# Designing a minibinder against a Serratia Rv0078-like domain

A tyrosine sits in the middle of this binding site, on a helix surrounded by methionines, leucines and other mostly nonpolar side chains. The target is a Serratia protein annotated as containing a transcriptional regulator Rv0078-like C-terminal domain, and the binder is a helical miniprotein of 78 residues. Every structure and every effect on binding described here is a computer prediction, not a measurement.

Target sequence: MAVVQEIDAEMDARLAAISASAPDEWSAFAGRCRAYLAMTIEPQVQRILLRDSPSVLGAEHLQASRLQCIASMTNMLQKLMEQRTIATTAPEVLAHLINGGLMDAALWIANQQDEKTALEQALAGLTLLLNGLRPTAA

Starting binder: SSPVHREFLSLMRAIENGELTDAELKLAALQFMPRVLFMEPDDDESEEEAAEAAEQAVRDLKELLDAVDEELERRARQ

Predicted starting complex, target first:
């Protein structure tokens, strides 16, 4: 059995499931967040994240990439706010908070001995935080 | 080409040219994953064009992770 092929199939399945299993834009957004965290336990990603390196302030071209991801999240959050699916706030600030939290959680998961349990705990916490964005029910 | 694909090409060039530290290689992987996961279609794209761009972005992510993984492994052996 080719381990590389099995890893590729799981990554493809996770990415495809985001679109196929999402009944609405909120579920799709939350699914993207969950998929990001789930990818941290893929063996290849873990090898990358577990290498010793100092903490970095990004290089200029990596900063541009981060800002483009923030812009995409901002657009998605703005649409959800316009639809009243989530509470209204400054969407770019919210995107920074979500992106920062996801990146920190990914690094935290990678440094745990039991990465599957760590992922489960991180997903539960993410669910609580994201549910906080939903409007208060009347 | 999509903005995500152009970014992929820029990152691959930086890796090939040895322009990234170990920490920057790790950060490139961490930041490109959400670039793909949160990508949006361009305003003028048909559904078919958007699907093709998304499939390309998934291939780009796999290639970027391979390149980062291989480069970090190469450096660890030196």

The central tyrosine is target Y36. Binder helix 2 lies across it, touching it with L30, M33, P34 and L37. Binder helix 3 runs past target Q44, R47 and I48, while helix 1 touches target S65. Each step edits the reference, meaning the best design so far, and is compared with it.

## Step 1: P34L + L65I

Binder P34, in helix 2, rests on target Y36 and C69, and binder L65, in helix 3, rests on target I48. The double edit is inferior by the score. L34 keeps Y36 but trades C69 for M103, while I65 moves to M11 and Q44. Binder A29 also loses I48. Weaker packing around I48 may be the cost, but the two edits cannot be judged separately.

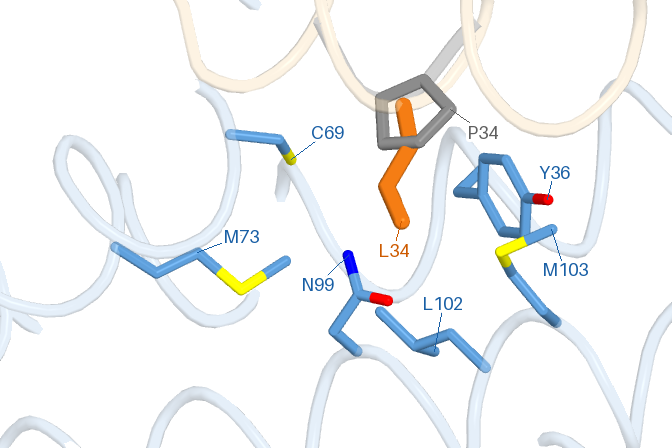
P34L beside target Y36, C69 and M103, with the old side chain gray, the new one orange and target residues blue. The close-ups each come from a single predicted structure, whose polar contacts are dashed; the text follows the consensus of the predictions, so the two can differ.

## Step 2: E40K

Binder E40, in the loop after helix 2, hydrogen-bonds to target N75 and lies against M76. Reversing its charge leaves the score essentially level. K40 only grazes target S72 and N75, so the glutamate's contacts appear to contribute little.

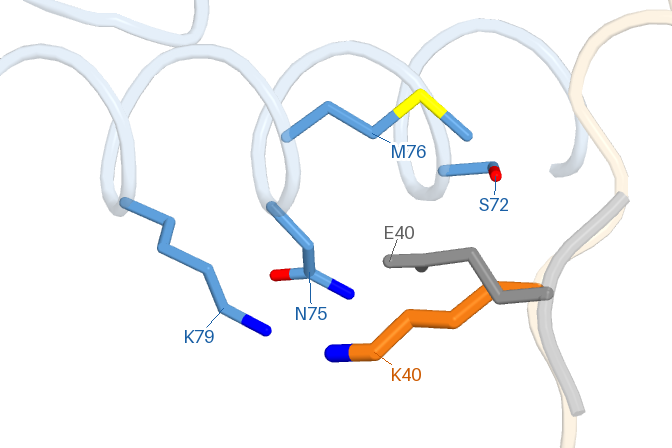
E40K near target S72, N75, M76 and K79.

## Step 3: L30I + R35A

Both positions are in binder helix 2. L30 sits against target L49, M103 and L107, its backbone hydrogen-bonded to Y36, and R35 lies along target Q68 and C69. By the score, the pair is on a par with the reference. I30 preserves the leucine's contacts, and the small A35 touches target S65 instead. An isomer can plausibly serve the same nonpolar patch, although opposing effects of the two edits could be hidden.

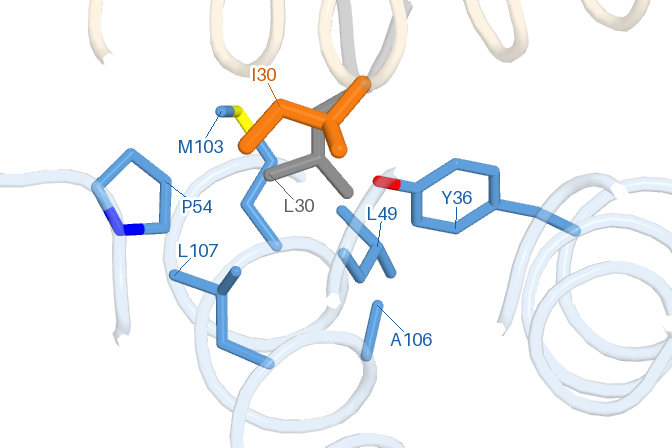
L30I among target Y36, L49, M103 and L107.

## Step 4: L27M

Binder L27, early in helix 2, contacts target V56 and L62. Methionine here is superior by the score, and L27M enters the reference. M27 leaves those partners for target M103, which binder L30 also touches. A longer, unbranched side chain probably reaches this nonpolar patch more easily.

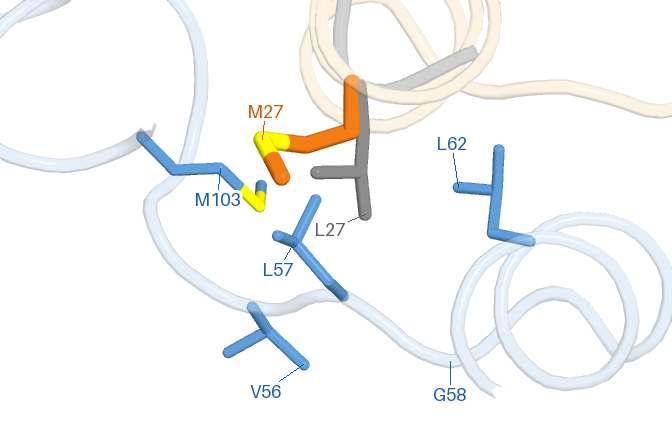
L27M with target V56, L57, L62 and M103.

## Step 5: P34M

This edit replaces only the binder proline that sits on target Y36 and C69. The result is inferior by the score. M34 retains both partners and extends to M73, N99 and L102, while binder A29 again loses I48. The larger side chain may shift helix 2, but the contacts do not settle the cause. A wider footprint does not guarantee better predicted binding.

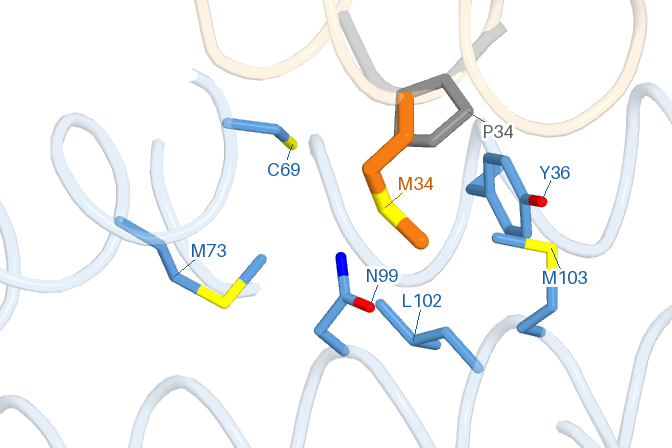
P34M with target Y36, C69, M73, N99 and L102.

## Step 6: R35H + E40K

Binder R35 lies on target Q68 and C69. In the current reference, binder E40 forms a salt bridge with target K79 as well as contacting N75 and M76. Together, the edits prove inferior by the score, and neither is kept. H35 has the arginine's partners, while K40 keeps M76 but brings a positive charge close to K79. Repulsion is plausible, yet E40K alone was neutral earlier, so the histidine or the combination may be responsible.

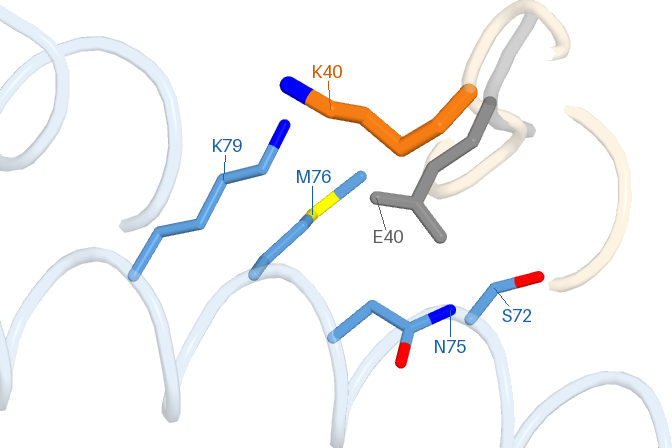
E40K alongside target N75, M76 and K79.

## Step 7: M27Q + E40R

Binder M27 touches target M103, and binder E40 contacts target N75, M76 and K79. The score barely distinguishes this variant from the reference. Q27 turns to L62, and R40 lies against N75 and M76 without the hydrogen bond or salt bridge. Binder F38 gains contacts with target S72 and L102, which might offset those losses. Methionine at 27 is evidently not the only workable choice.

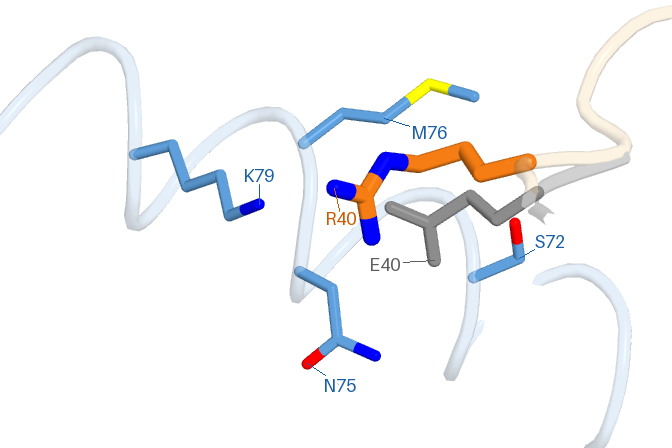
E40R next to target S72, N75, M76 and K79.

## Step 8: A29G

The methyl group of binder A29, in helix 2, touches target I48. Removing it gives a design that is inferior by the score. G29 has no stable contact, binder L72 also loses I48, and binder K26 loses its hydrogen bond to target S53. Glycine both removes nonpolar surface and tends to destabilize helices, and either effect could matter here.

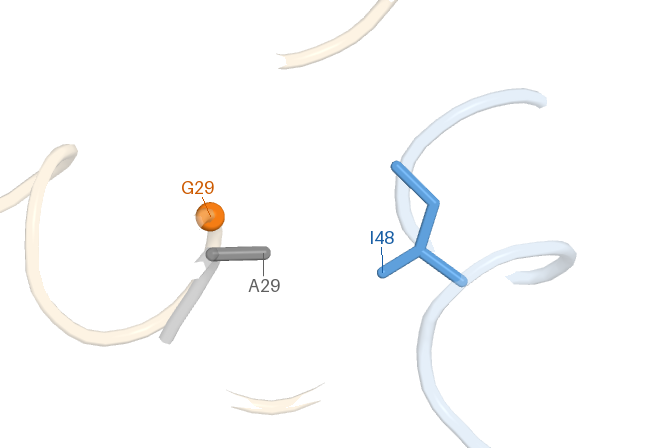
A29G opposite target I48.

## Step 9: E7Y + F38Y

Binder E7, in helix 1, touches target S65. Binder F38, at the end of helix 2, occupies a pocket formed by target F29, R32, C33, M73 and M76. With both tyrosines, the design is far inferior by the score. Y7 adds a hydrogen bond to the backbone of target H61. Y38 hydrogen-bonds to N99 and touches C69, but loses F29 and C33. A hydroxyl may be poorly suited to this largely nonpolar pocket, though E7Y could share the blame.

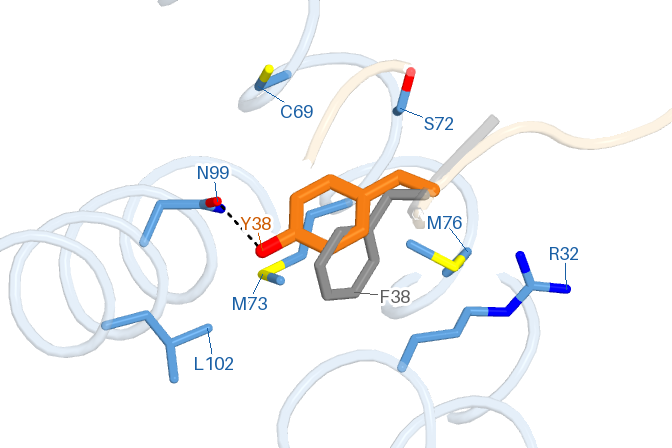
F38Y with target R32, C69, M73, M76 and N99.

## Step 10: F38W

Here binder F38 changes alone, within its pocket of target F29, R32, C33, M73 and M76. Tryptophan is inferior by the score. W38 keeps all these neighbours, adds L102 and makes a backbone hydrogen bond to S72, so lost contacts do not explain the result. The pocket may suit a plain phenyl ring better than a bulkier or more polar one.

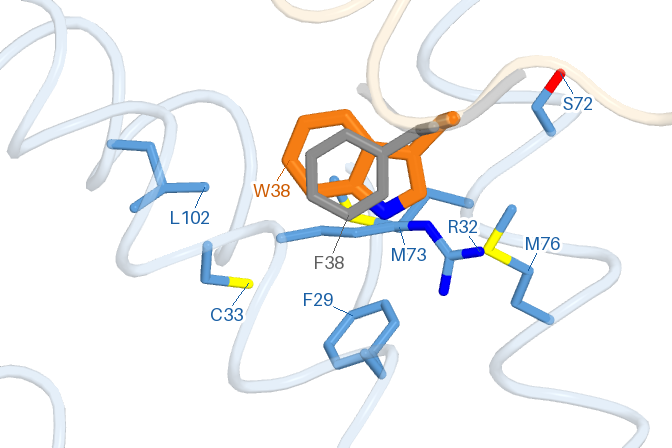
F38W among target F29, R32, C33, M73, M76 and L102.

## Step 11: R35T

Binder R35 stretches along target Q68 and C69. Shortening it to threonine makes no appreciable difference to the score. T35 instead hydrogen-bonds to the side chain and backbone of target S65. One modest interaction seems to substitute for another, and the positive charge appears dispensable.

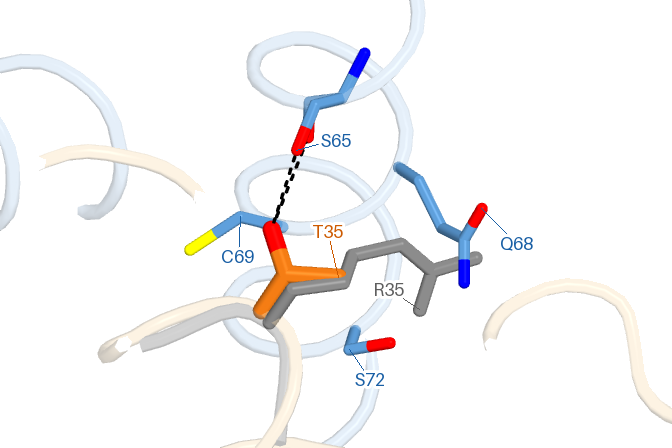
R35T near target S65, Q68 and C69.

## Step 12: A76F

Binder A76, near the end of helix 3, only brushes target R51. The phenylalanine variant scores about the same. F76 finds no lasting partner, probably because this position lies beyond the useful edge of the interface.

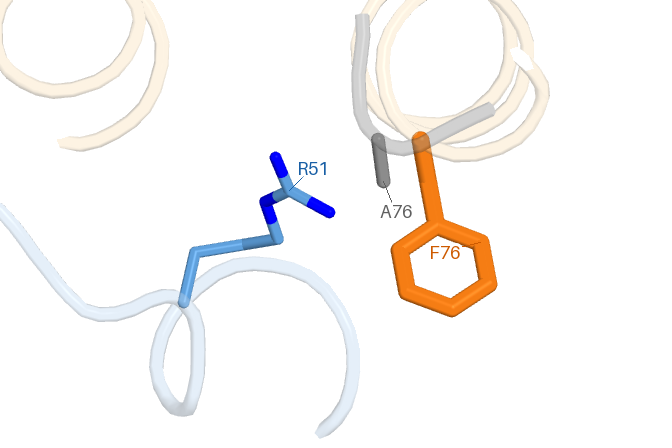
A76F near target R51.

## Step 13: D69L

Binder D69, in helix 3, lies against target Q44 and I48 and forms salt bridges with R47 and R51. Leucine leaves the design roughly tied with the reference. L69 contacts Q44, R47 and I48, and binder E73 now pairs with R47. Nonpolar packing and this replacement salt bridge may make up for the missing aspartate.

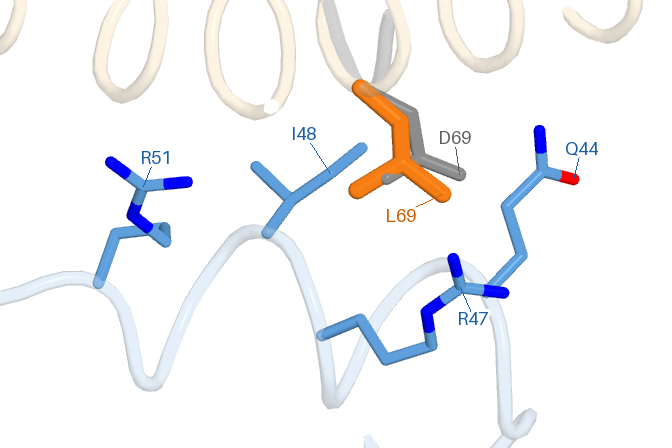
D69L with target Q44, R47, I48 and R51.

## Step 14: D69E

The same binder aspartate, touching target Q44 and I48 and paired with R47 and R51, now grows by one methylene. By the score, glutamate is superior, and D69E joins L27M in the reference. E69 gives up R51, but keeps the R47 salt bridge and I48 contact and hydrogen-bonds to Q44. Its extra reach probably places the carboxylate better, combining packing with polar interactions that leucine cannot make.

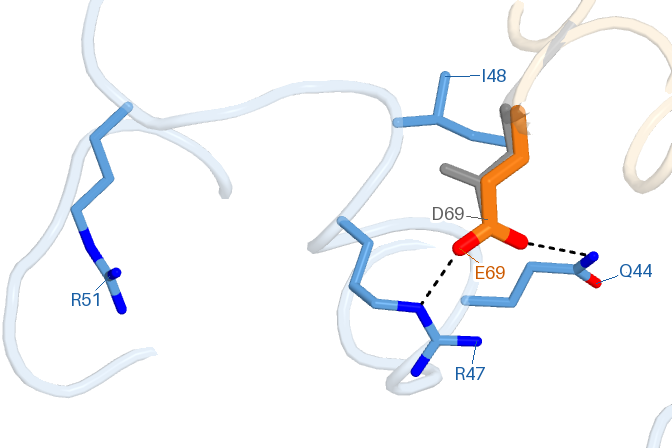
D69E beside target Q44, R47, I48 and R51.

## Step 15: D42Q

Binder D42, in the loop between helices 2 and 3, has no persistent contact with the target. The score is practically unchanged by the edit. Q42 makes no such contact either, which likely explains why removing the charge matters so little.

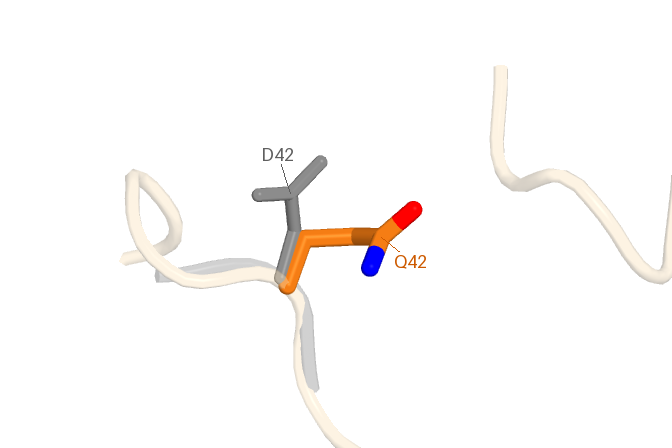
D42Q, with no target residue close enough to draw.

## Step 16: V58A

Binder V58, in helix 3, meets target L15. Trimming it to alanine yields a comparable score. A58 no longer holds that contact, while binder L20 picks up target H61. The L15 contact seems to be a minor one.

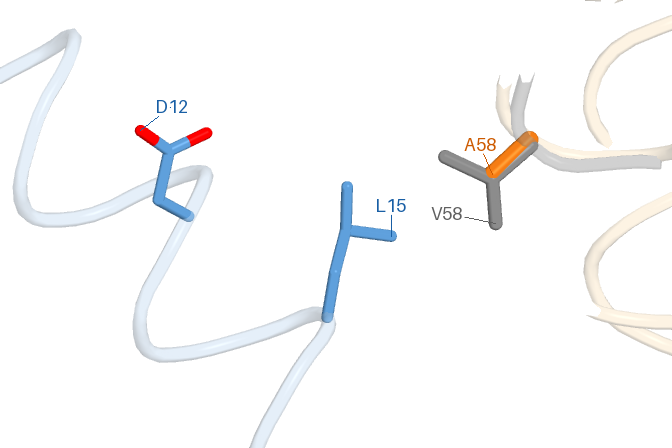
V58A facing target D12 and L15.

## Step 17: E40Q

In this reference, binder E40 hydrogen-bonds to target N75 and rests on M76. The neutral amide is neither superior nor inferior by the score. Q40 preserves both interactions, consistent with the earlier signs that this position does not require a negative charge.

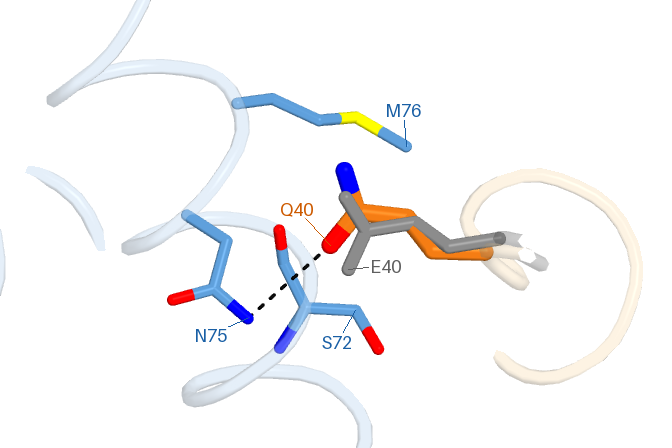
E40Q with target S72, N75 and M76.

## Step 18: K26Q + P34M

Binder K26, in helix 2, lies against target I48 and L49, and binder P34 against target Y36 and C69. This combination is superior by the score and becomes the reference. Q26 touches I48 and hydrogen-bonds to its backbone. M34 keeps the proline's partners and adds L102, which binder F38 now also reaches.

P34M alone was inferior on an earlier reference, where binder A29 lost I48. This time that contact survives, so Q26 or the intervening D69E may help the helix accommodate methionine. K26Q is never tested alone, and the gain cannot be assigned to either edit.

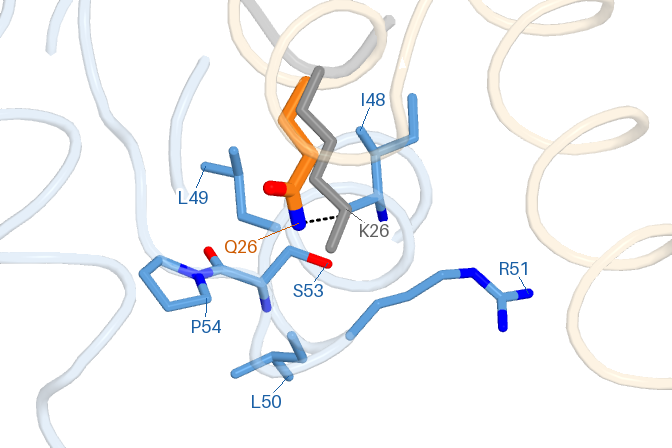
K26Q with target I48, L49, R51 and S53.

## The resulting design

The best design carries K26Q + L27M + P34M + D69E. It is far superior to the starting binder by the score, and its interface is predicted with confidence.

Final binder: SSPVHREFLSLMRAIENGELTDAELQMAALQFMMRVLFMEPDDDESEEEAAEAAEQAVRDLKELLDAVEEELERRARQ

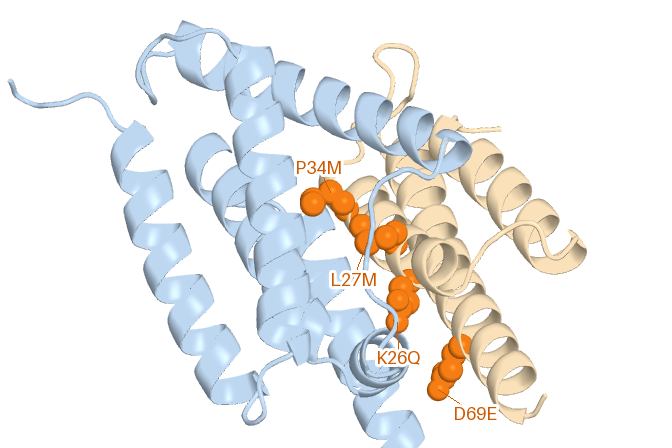
The final complex, with the target pale blue, the binder pale orange and the side chains that differ from the start as orange spheres.

## What this target wants from a binder

The predictions favor a largely nonpolar face on binder helix 2. L30, M33 and L37 surround target Y36, M27 reaches target L57 and M103, and F38 fills the pocket by target F29, C33, M73 and M76. Isoleucine appears acceptable at 30, while 33 and 37 remain untested. Methionine at 34 is favored only in the design that also has Q26 and E69.

Target I48 is a second hub, contacted by binder Q26, A29, L65, V68, E69 and L72. Here the predictions favor keeping alanine at 29 and using glutamate at 69, where it can engage both target Q44 and R47.

Binder positions 40, 42, 58 and 76 tolerate the single edits tried, and 35 accepts threonine. The changes to avoid are glycine at 29, tryptophan at 38 and enlarging P34 on its own. Tyrosine at 38 is also suspect, as are the edits paired with it or in the other inferior combinations. Extra contacts alone are a poor guide to predicted binding on this surface.